Changing a nanobody against 6-carboxy-5,6,7,8-tetrahydropterin synthase

The target was 6-carboxy-5,6,7,8-tetrahydropterin synthase from Phycisphaerae, possibly just one domain of it: MYEATIEKTFSAAHALRLPDGTLEPLHGHDWLIKVTVASEGLDEIDTVMDFHKLQDLVEQRIAPWRNQNLNAVAPFANKNGELTVNPSAERVAEQIAWTISGQIPDQVWLKEVSVGEAVGCTARYRP

The starting nanobody, numbered straight along its chain, was: QVQLQESGGGLVQAGGSLRLSCAASGNISSINVMGWYRQAPGKEREFVAAISSEGNIGYADSVKGRFTISRDNAKNTVYLQMNSLKPEDTAVYYCASNFGRYWGQGTQVTVSS

Predicted complex (target, then binder):
């Protein structure tokens, strides 16, 4: 079994809805994304998959979020602009995982997405 | 090993409904998430919906409010109820588990106008 990991960063703001129903103050992070994929064997050039393809797939998912308020964009807000899913690091990781899993090569699968919102503050989403 | 078998595809008129099923067999205890992906002719395979073993659900924006994913743990089966179907929903629908670790063979859904 082989694994490959890429990293990407993006800036975005968010605010979580708290248990009492109130919204915390809006604040920004430089989000650190790490994506790990795996395969049993290697491809015809002895890699898990092309790193540039994996980076491009992640970029396609995160590009609409760059420099945005996550509370106001899909999939965290609905078409009416209402917040329906808290844009937590965990939900960001989940959205990346679901989206890119369909477009990586069939012999390759996603092992983990991790999302860091601050130094030492990382959420991981894996099967 | 896990095996996934889709069923329930077919031809339906726009505005109609269809229910897809995905039955899992083999090492069921290793399955933590099941989902649906679709591929229209000449397009990349895209995410449709997913459900975790803990009941967390996600949908692609293009299907929210029209499609519903559910799970029957006793049957190890995941369902996709597709309502208000549009011609652009025409695709081969694939069941997948654990972020593409295991794939079904696909079932054709064709929505006529």
């Amino acid at each position: 079994m082989y694994e490959a990991t890429i990293e990407k960063t993006f800036s975005a703001a968010h605010a979580l809805r708290l248990p009492d129903g109130t919204l915390e103050p809006l604040h920004g992070h430089d989000w650190l994304i790490k994506v790990t994929v795996a395969s049993e064997g290697l491809d015809e050039i002895d890699t898990v998959m092309d790193f540039h393809k994996l980076q491009d797939l992640v970029e396609q998912r995160i590009a609409p979020w760059r420099n945005q308020n996550l509370n106001a964009v899909a999939p965290f807000a609905n078409k009416n602009g209402e917040l329906t899913v808290n844009p937590s690091a965990e939900r960001v990781a989940e959205q990346i995982a679901w989206t890119i899993s369909g477009q990586i090569p069939d012999q390759v699968w996603l092992k983990e997405v991790s999302v860091g919102e601050a130094v030492g503050c990382t959420a991981r989403y894996r099967p | 090993q896990v095996q996934l078998q889709e069923s329930g595809g077919g031809l339906v008129q726009a505005g109609g409904s269809l229910r897809l099923s995905c039955a899992a067999s083999g090492n069921i205890s290793s399955i933590n998430v099941m989902g649906w992906y679709r591929q229209a002719p000449g397009k990349e395979r895209e995410f449709v919906a997913a459900i975790s073993s803990e009941g967390n659900i996600g949908y692609a924006d293009s299907v929210k409010g029209r499609f519903t994913i559910s799970r029957d743990n006793a049957k190890n089966t995941v369902y996709l109820q597709m309502n208000s179907l549009k011609p652009e929903d025409t695709a081969v629908y694939y069941c997948a588990s654990n972020f593409g670790r295991y794939w079904g063979q696909g079932t054709q859904v064709t929505v006529s106008s």

Nothing was measured in a lab, and every structure and outcome here is a computer prediction.

The first round put glutamate in place of Gly58, in the binder's CDR2. Relative to the incumbent, the best design so far, it was predicted to bind about the same. Glycine had only grazed the target's Trp98. Glutamate rested against that ring and hydrogen bonded to the target's Gln95, but it also brought a negative charge near the target's Glu94, and the binder's Tyr37 lost its hydrogen bond to the Trp98 backbone. Gains and costs may have cancelled, and the starting design stayed.

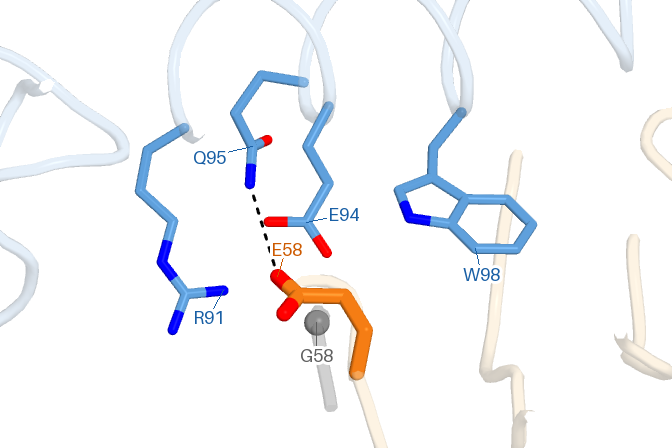
Glutamate (orange) in place of Gly58 (gray), with the target's Arg91, Glu94, Gln95 and Trp98 in blue. These views use one predicted model apiece and draw its polar contacts as dashes; some don't hold up in repeat predictions, and the text doesn't count them.

Next came tyrosine in place of Ile57, also in CDR2. Following this change, the binder was expected to hold the target about as strongly as before. Both side chains merely brushed the target's Trp98, so the larger ring apparently had little to work with. The binder's Phe99 lost its packing against Trp98, at no evident cost. Isoleucine remained.

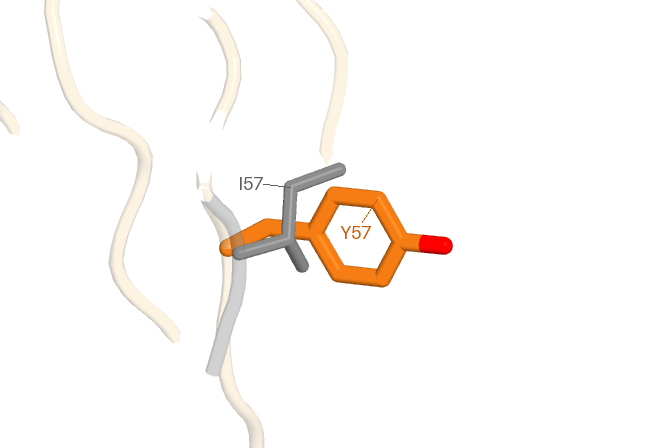
Tyrosine in place of Ile57, with no target residue near enough to draw.

Round three tried asparagine in place of Gly100, in CDR3, and the prediction against the incumbent came out stronger. Glycine had made only glancing contact with the target. Asparagine settled against the target's Ser101, Ile104 and Trp109 and hydrogen bonded to the backbone of Val108 and Leu110, where a loop runs into a strand. An amide can both donate and accept hydrogen bonds, which suits exposed backbone. That seems to have outweighed the loss of a backbone hydrogen bond from the binder's Phe99 to Leu110, and of a salt bridge from its Arg101 to the target's Glu40. This design became the incumbent.

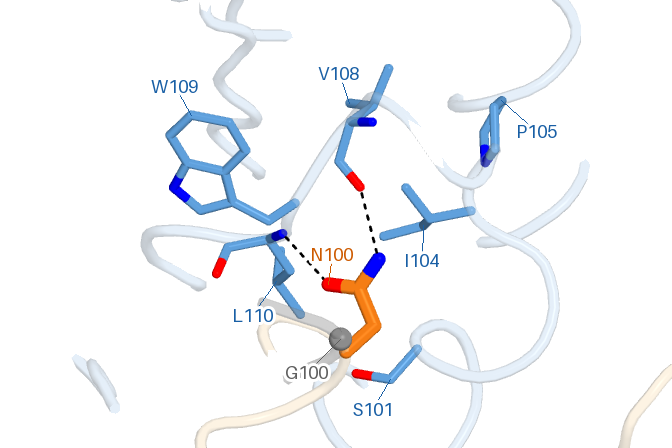
Asparagine in place of Gly100, among the target's Ser101, Ile104, Val108, Trp109 and Leu110.

Round four combined arginine in place of Asn56, in CDR2, with leucine in place of Phe99, in CDR3. In terms of predicted binding, the pair was neither a gain nor a loss. Asn56 had hydrogen bonded to Arg91 and Glu94 on a target helix, whereas arginine lay against Arg91, positive beside positive. Leucine kept the ring's contacts with the target's Ala97, Trp98, Leu110 and Pro127 and added Ser101, but no longer reached Tyr125 or Arg126. The separate effects could not be told apart, and neither change was kept.

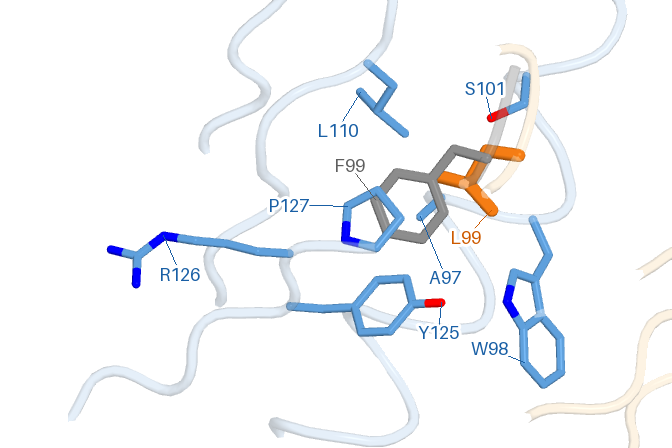
Leucine in place of Phe99, near the target's Ala97, Trp98, Leu110, Tyr125 and Pro127.

Round five brought leucine in place of Asn32, in CDR1, and aspartate in place of Asn98, in CDR3. Relative to the incumbent, this variant was predicted to bind far worse. Both asparagines had leaned on Pro127, the last residue of the target chain, and Asn32 had hydrogen bonded to its backbone. Leucine's side chain cannot make that bond, and aspartate might be repelled by the chain's terminal carboxylate. These remain guesses, since no reliable bound arrangement emerged. Both were dropped.

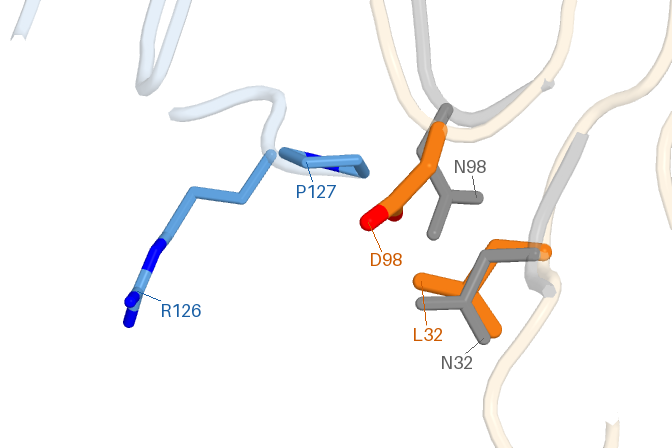
Leucine in place of Asn32 and aspartate in place of Asn98, laid onto the earlier pose beside the target's Arg126 and Pro127.

Round six put serine in place of Asn100 and glutamine in place of Arg101, both in CDR3. Afterwards the binder was expected to hold the target far more weakly, and it could not be placed with confidence. Serine may be too short to reproduce asparagine's bonds to the target backbone, while glutamine removed the charge from a side chain that had lain along the target's Trp109. Either could have been responsible, and the incumbent stood.

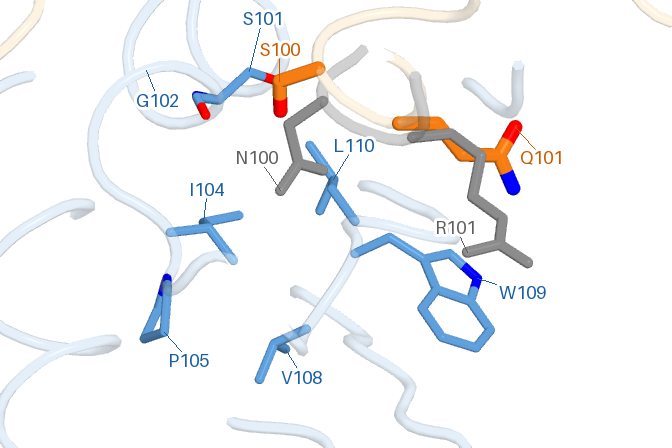
Serine in place of Asn100 and glutamine in place of Arg101, overlaid on the earlier pose near the target's Val108, Trp109 and Leu110.

Round seven paired threonine in place of Asn56 with valine in place of Asn100. Against the incumbent, the computed result was far weaker, with no trustworthy pose. Threonine's shorter reach might not span the target's Arg91 and Glu94, and branched, nonpolar valine has no side-chain partner to offer the backbone of Val108 and Leu110. The cost could not be assigned to either, and both were discarded.

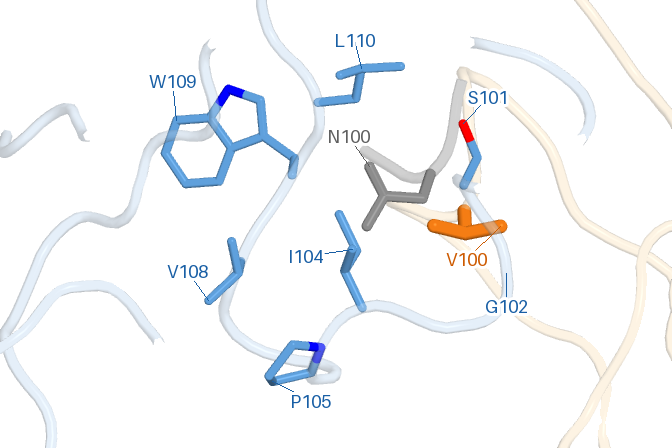
Valine in place of Asn100, with the target's Ser101, Ile104, Val108, Trp109 and Leu110.

Round eight tried aspartate alone in place of Asn100. For predicted binding, it was a large step backward, leaving no dependable picture of the complex. Aspartate has nearly the same shape as asparagine, but it is charged and cannot donate a hydrogen bond. The spot beside the target's Val108 and Leu110 therefore seemed to need the amide's chemistry as well as its size. Asparagine stayed.

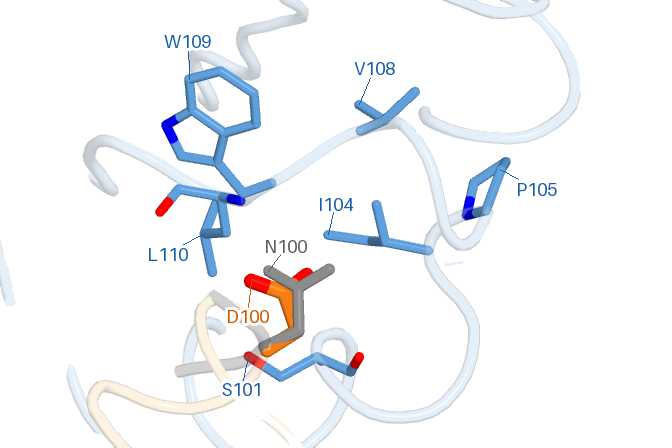
Aspartate in place of Asn100, set onto the earlier pose by the target's Ile104, Val108 and Leu110.

Round nine put lysine in place of Asn100. Compared with the incumbent, it was predicted to bind far worse, and the binding mode was again unresolved. Lysine can donate hydrogen bonds, but it is long and charged, and it probably fitted poorly where asparagine had nestled against the target's Ser101, Ile104 and Trp109. It was not kept.

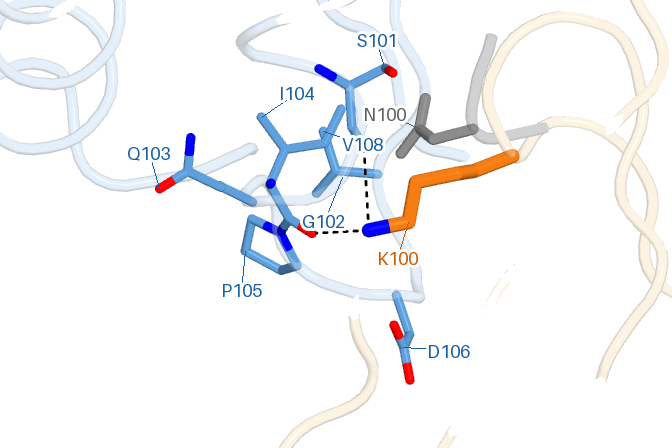
Lysine in place of Asn100, near the target's Ser101, Ile104, Pro105, Asp106 and Val108.

Round ten moved to CDR2, with valine in place of Ala50. Following this change, the binder was modelled as holding the target more weakly. Both residues sat against the target's Trp98, so the contacts did not explain the loss. Perhaps valine's branch crowded a space that alanine's methyl group already filled. Alanine was retained.

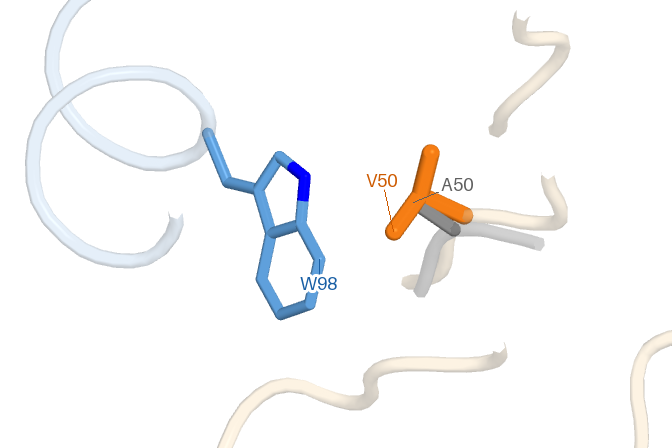
Valine in place of Ala50, beside the target's Trp98.

Round eleven combined glutamine in place of Asn56 with serine in place of Asn98. The prediction, set against the incumbent, was far weaker. Glutamine gave up the hydrogen bonds to the target's Arg91 and Glu94, instead lying against Glu94 and Trp98 and bonding to the latter. Serine traded packing on the target's Pro127 for a hydrogen bond to its backbone. The whole binder shifted, its Asn32 and Tyr37 losing their bonds to the target backbone, so the new contacts may have come at the expense of the overall fit. Neither change went forward.

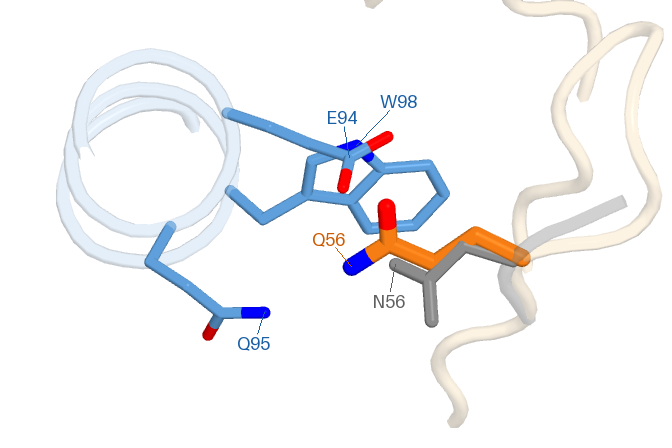
Glutamine in place of Asn56 by the target's Glu94, Gln95 and Trp98, with the old binder laid onto the new pose.

Round twelve tried phenylalanine in place of Arg101. In terms of expected binding, this was a long step back from the incumbent, and no convincing complex was found. Arginine had rested on the target's Trp109, with Glu40 nearby. A flexible, positive side chain plausibly suits a tryptophan ring and an acidic neighbour better than a rigid, neutral ring does. Arginine stayed.

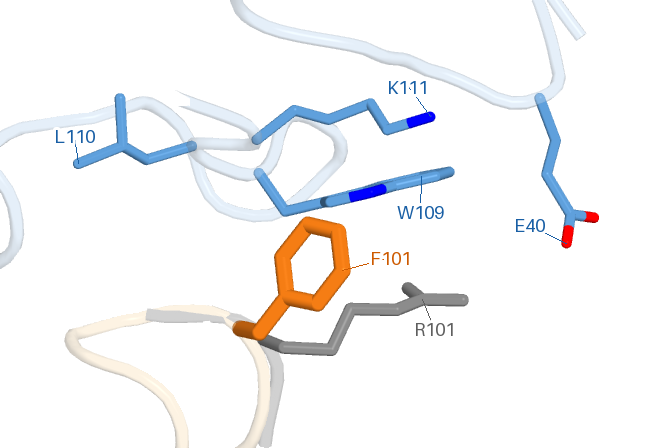
Phenylalanine in place of Arg101, superimposed on the earlier pose near the target's Glu40, Trp109 and Lys111.

Round thirteen put arginine in place of Asn32 and arginine in place of Asn56. Relative to the incumbent, the pair was predicted to bind better. Arg32 kept the packing on the target's Pro127 but lost the backbone hydrogen bond. Arg56 was still close to the target's positive Arg91, yet this time it also formed a salt bridge with Glu94, and the binder's framework Phe47 gained contact with the target's Thr99. The salt bridge is an appealing explanation, but neither arginine was tested alone. Both were carried into the new incumbent.

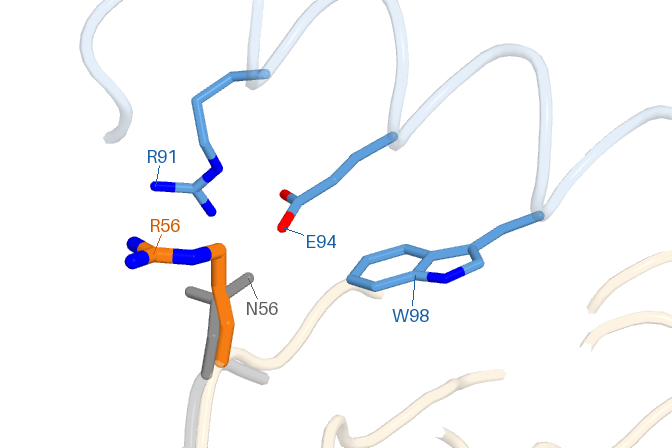
Arginine in place of Asn56, with the target's Arg91, Glu94 and Trp98.

Round fourteen brought threonine in place of Ser52, in CDR2, and leucine in place of Phe99. After these changes, the binder was expected to hold the target more weakly. Serine had made no lasting contact, while threonine reached the target's Trp98. Leucine lost touch with the target's Leu110, Tyr125 and Arg126, and the binder's Arg32 and Asn98 stopped packing on Pro127. Looser packing there may have mattered, though crowding by threonine could have too. Both were dropped.

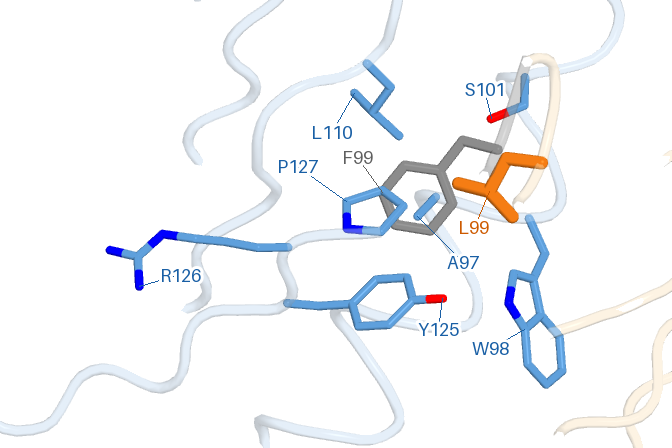
Leucine in place of Phe99, among the target's Ala97, Trp98, Ser101, Leu110 and Tyr125.

Round fifteen restored glycine in place of Asn100. Against the incumbent, the computed binding was weaker. Asparagine's packing and its bonds to the target's Val108 and Leu110 disappeared. The binder's Phe99 regained its backbone bond to Leu110 and its Arg101 the salt bridge to Glu40, but as in round three, these seemed worth less than the amide. Asparagine was kept.

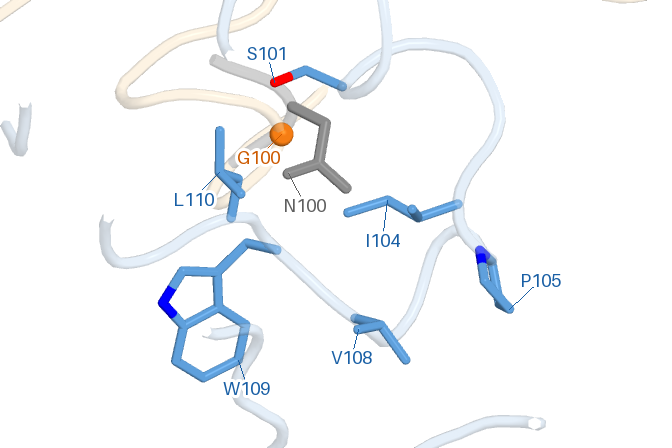
Glycine in place of Asn100, near the target's Ser101, Ile104, Val108, Trp109 and Leu110.

Round sixteen combined leucine in place of Phe99 with glycine in place of Asn100. In terms of predicted binding, it neither gained nor lost ground against the incumbent. Glycine only skimmed the target's Val108, while leucine packed against Ala97, Trp98, Tyr125 and Pro127 and used its backbone to hydrogen bond to the target's Ser101. Since glycine alone had fared worse, leucine appeared to compensate, perhaps because a more flexible loop let it settle differently. The incumbent stayed.

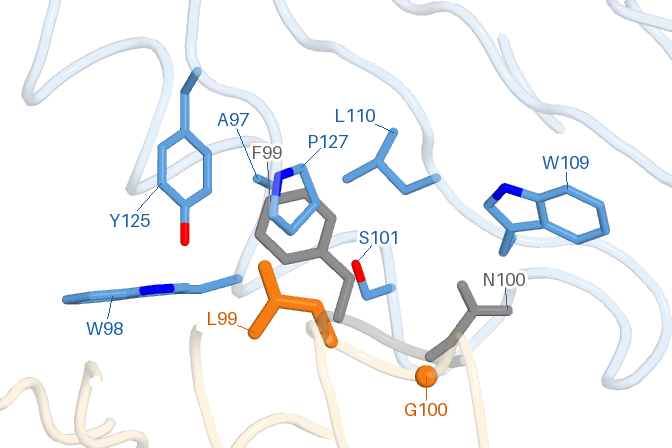
Leucine in place of Phe99 and glycine in place of Asn100, with the target's Ala97, Trp98, Ser101, Tyr125 and Pro127.

Round seventeen tried serine in place of Ala50. Relative to the incumbent, it was predicted to bind far worse. Serine hydrogen bonded to the target's Trp98 where alanine had packed against it, and the binder's Val33 and Tyr37 lost their contacts with Trp98, as did Phe47 with Thr99. A hydroxyl apparently disturbed this largely nonpolar cluster. Together with the valine result, that suggested a position needing to be both small and nonpolar. Serine was not kept.

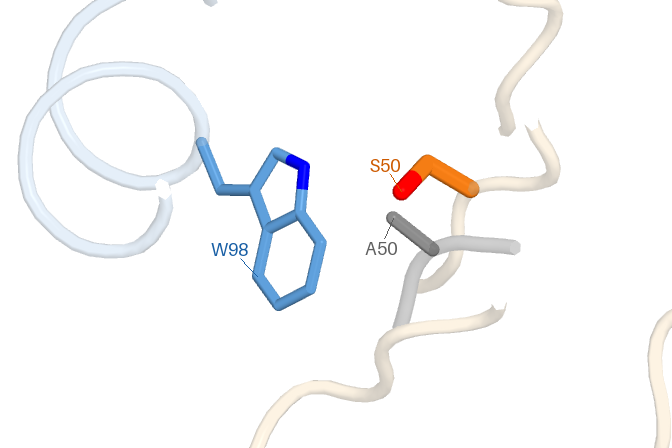
Serine in place of Ala50, next to the target's Trp98.

The best design overall came from round thirteen and carried Arg32, Arg56 and Asn100. It had a confidently modelled interface and was predicted to bind far better than the start. Its sequence was: QVQLQESGGGLVQAGGSLRLSCAASGNISSIRVMGWYRQAPGKEREFVAAISSEGRIGYADSVKGRFTISRDNAKNTVYLQMNSLKPEDTAVYYCASNFNRYWGQGTQVTVSS

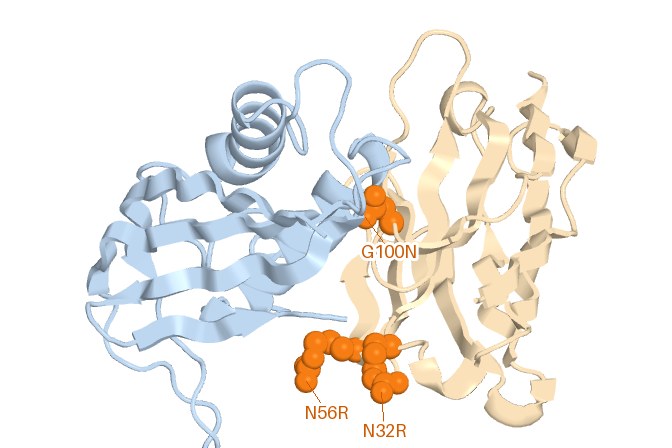
The final complex, with the target in pale blue, the binder in pale orange and the side chains that differ from the start as orange spheres.

For this target, the predictions favor a close, mostly nonpolar fit around its helical Trp98, supplied by the binder's Val33, Phe47, Ala50 and Phe99, with Tyr37 bonding to the backbone. Binder position 50 did best as alanine, without added bulk or a hydroxyl. Position 99 carried a hydrophobic side chain reaching toward the target's Tyr125 and Pro127, and leucine could stand in for phenylalanine in some combinations. The changes tried at 57 and 58 brought nothing.

At binder position 100, the predictions favor asparagine's compact, neutral amide facing the backbone of the target's Val108 and Leu110, and argue against aspartate or lysine. They favor keeping arginine at 101 over phenylalanine, against the target's Trp109. Arginines at 32 and 56, by the target's Pro127 and Glu94, were supported only as a pair. Asn98 is safest left alone, since both variants that replaced it fared far worse, though each carried another change.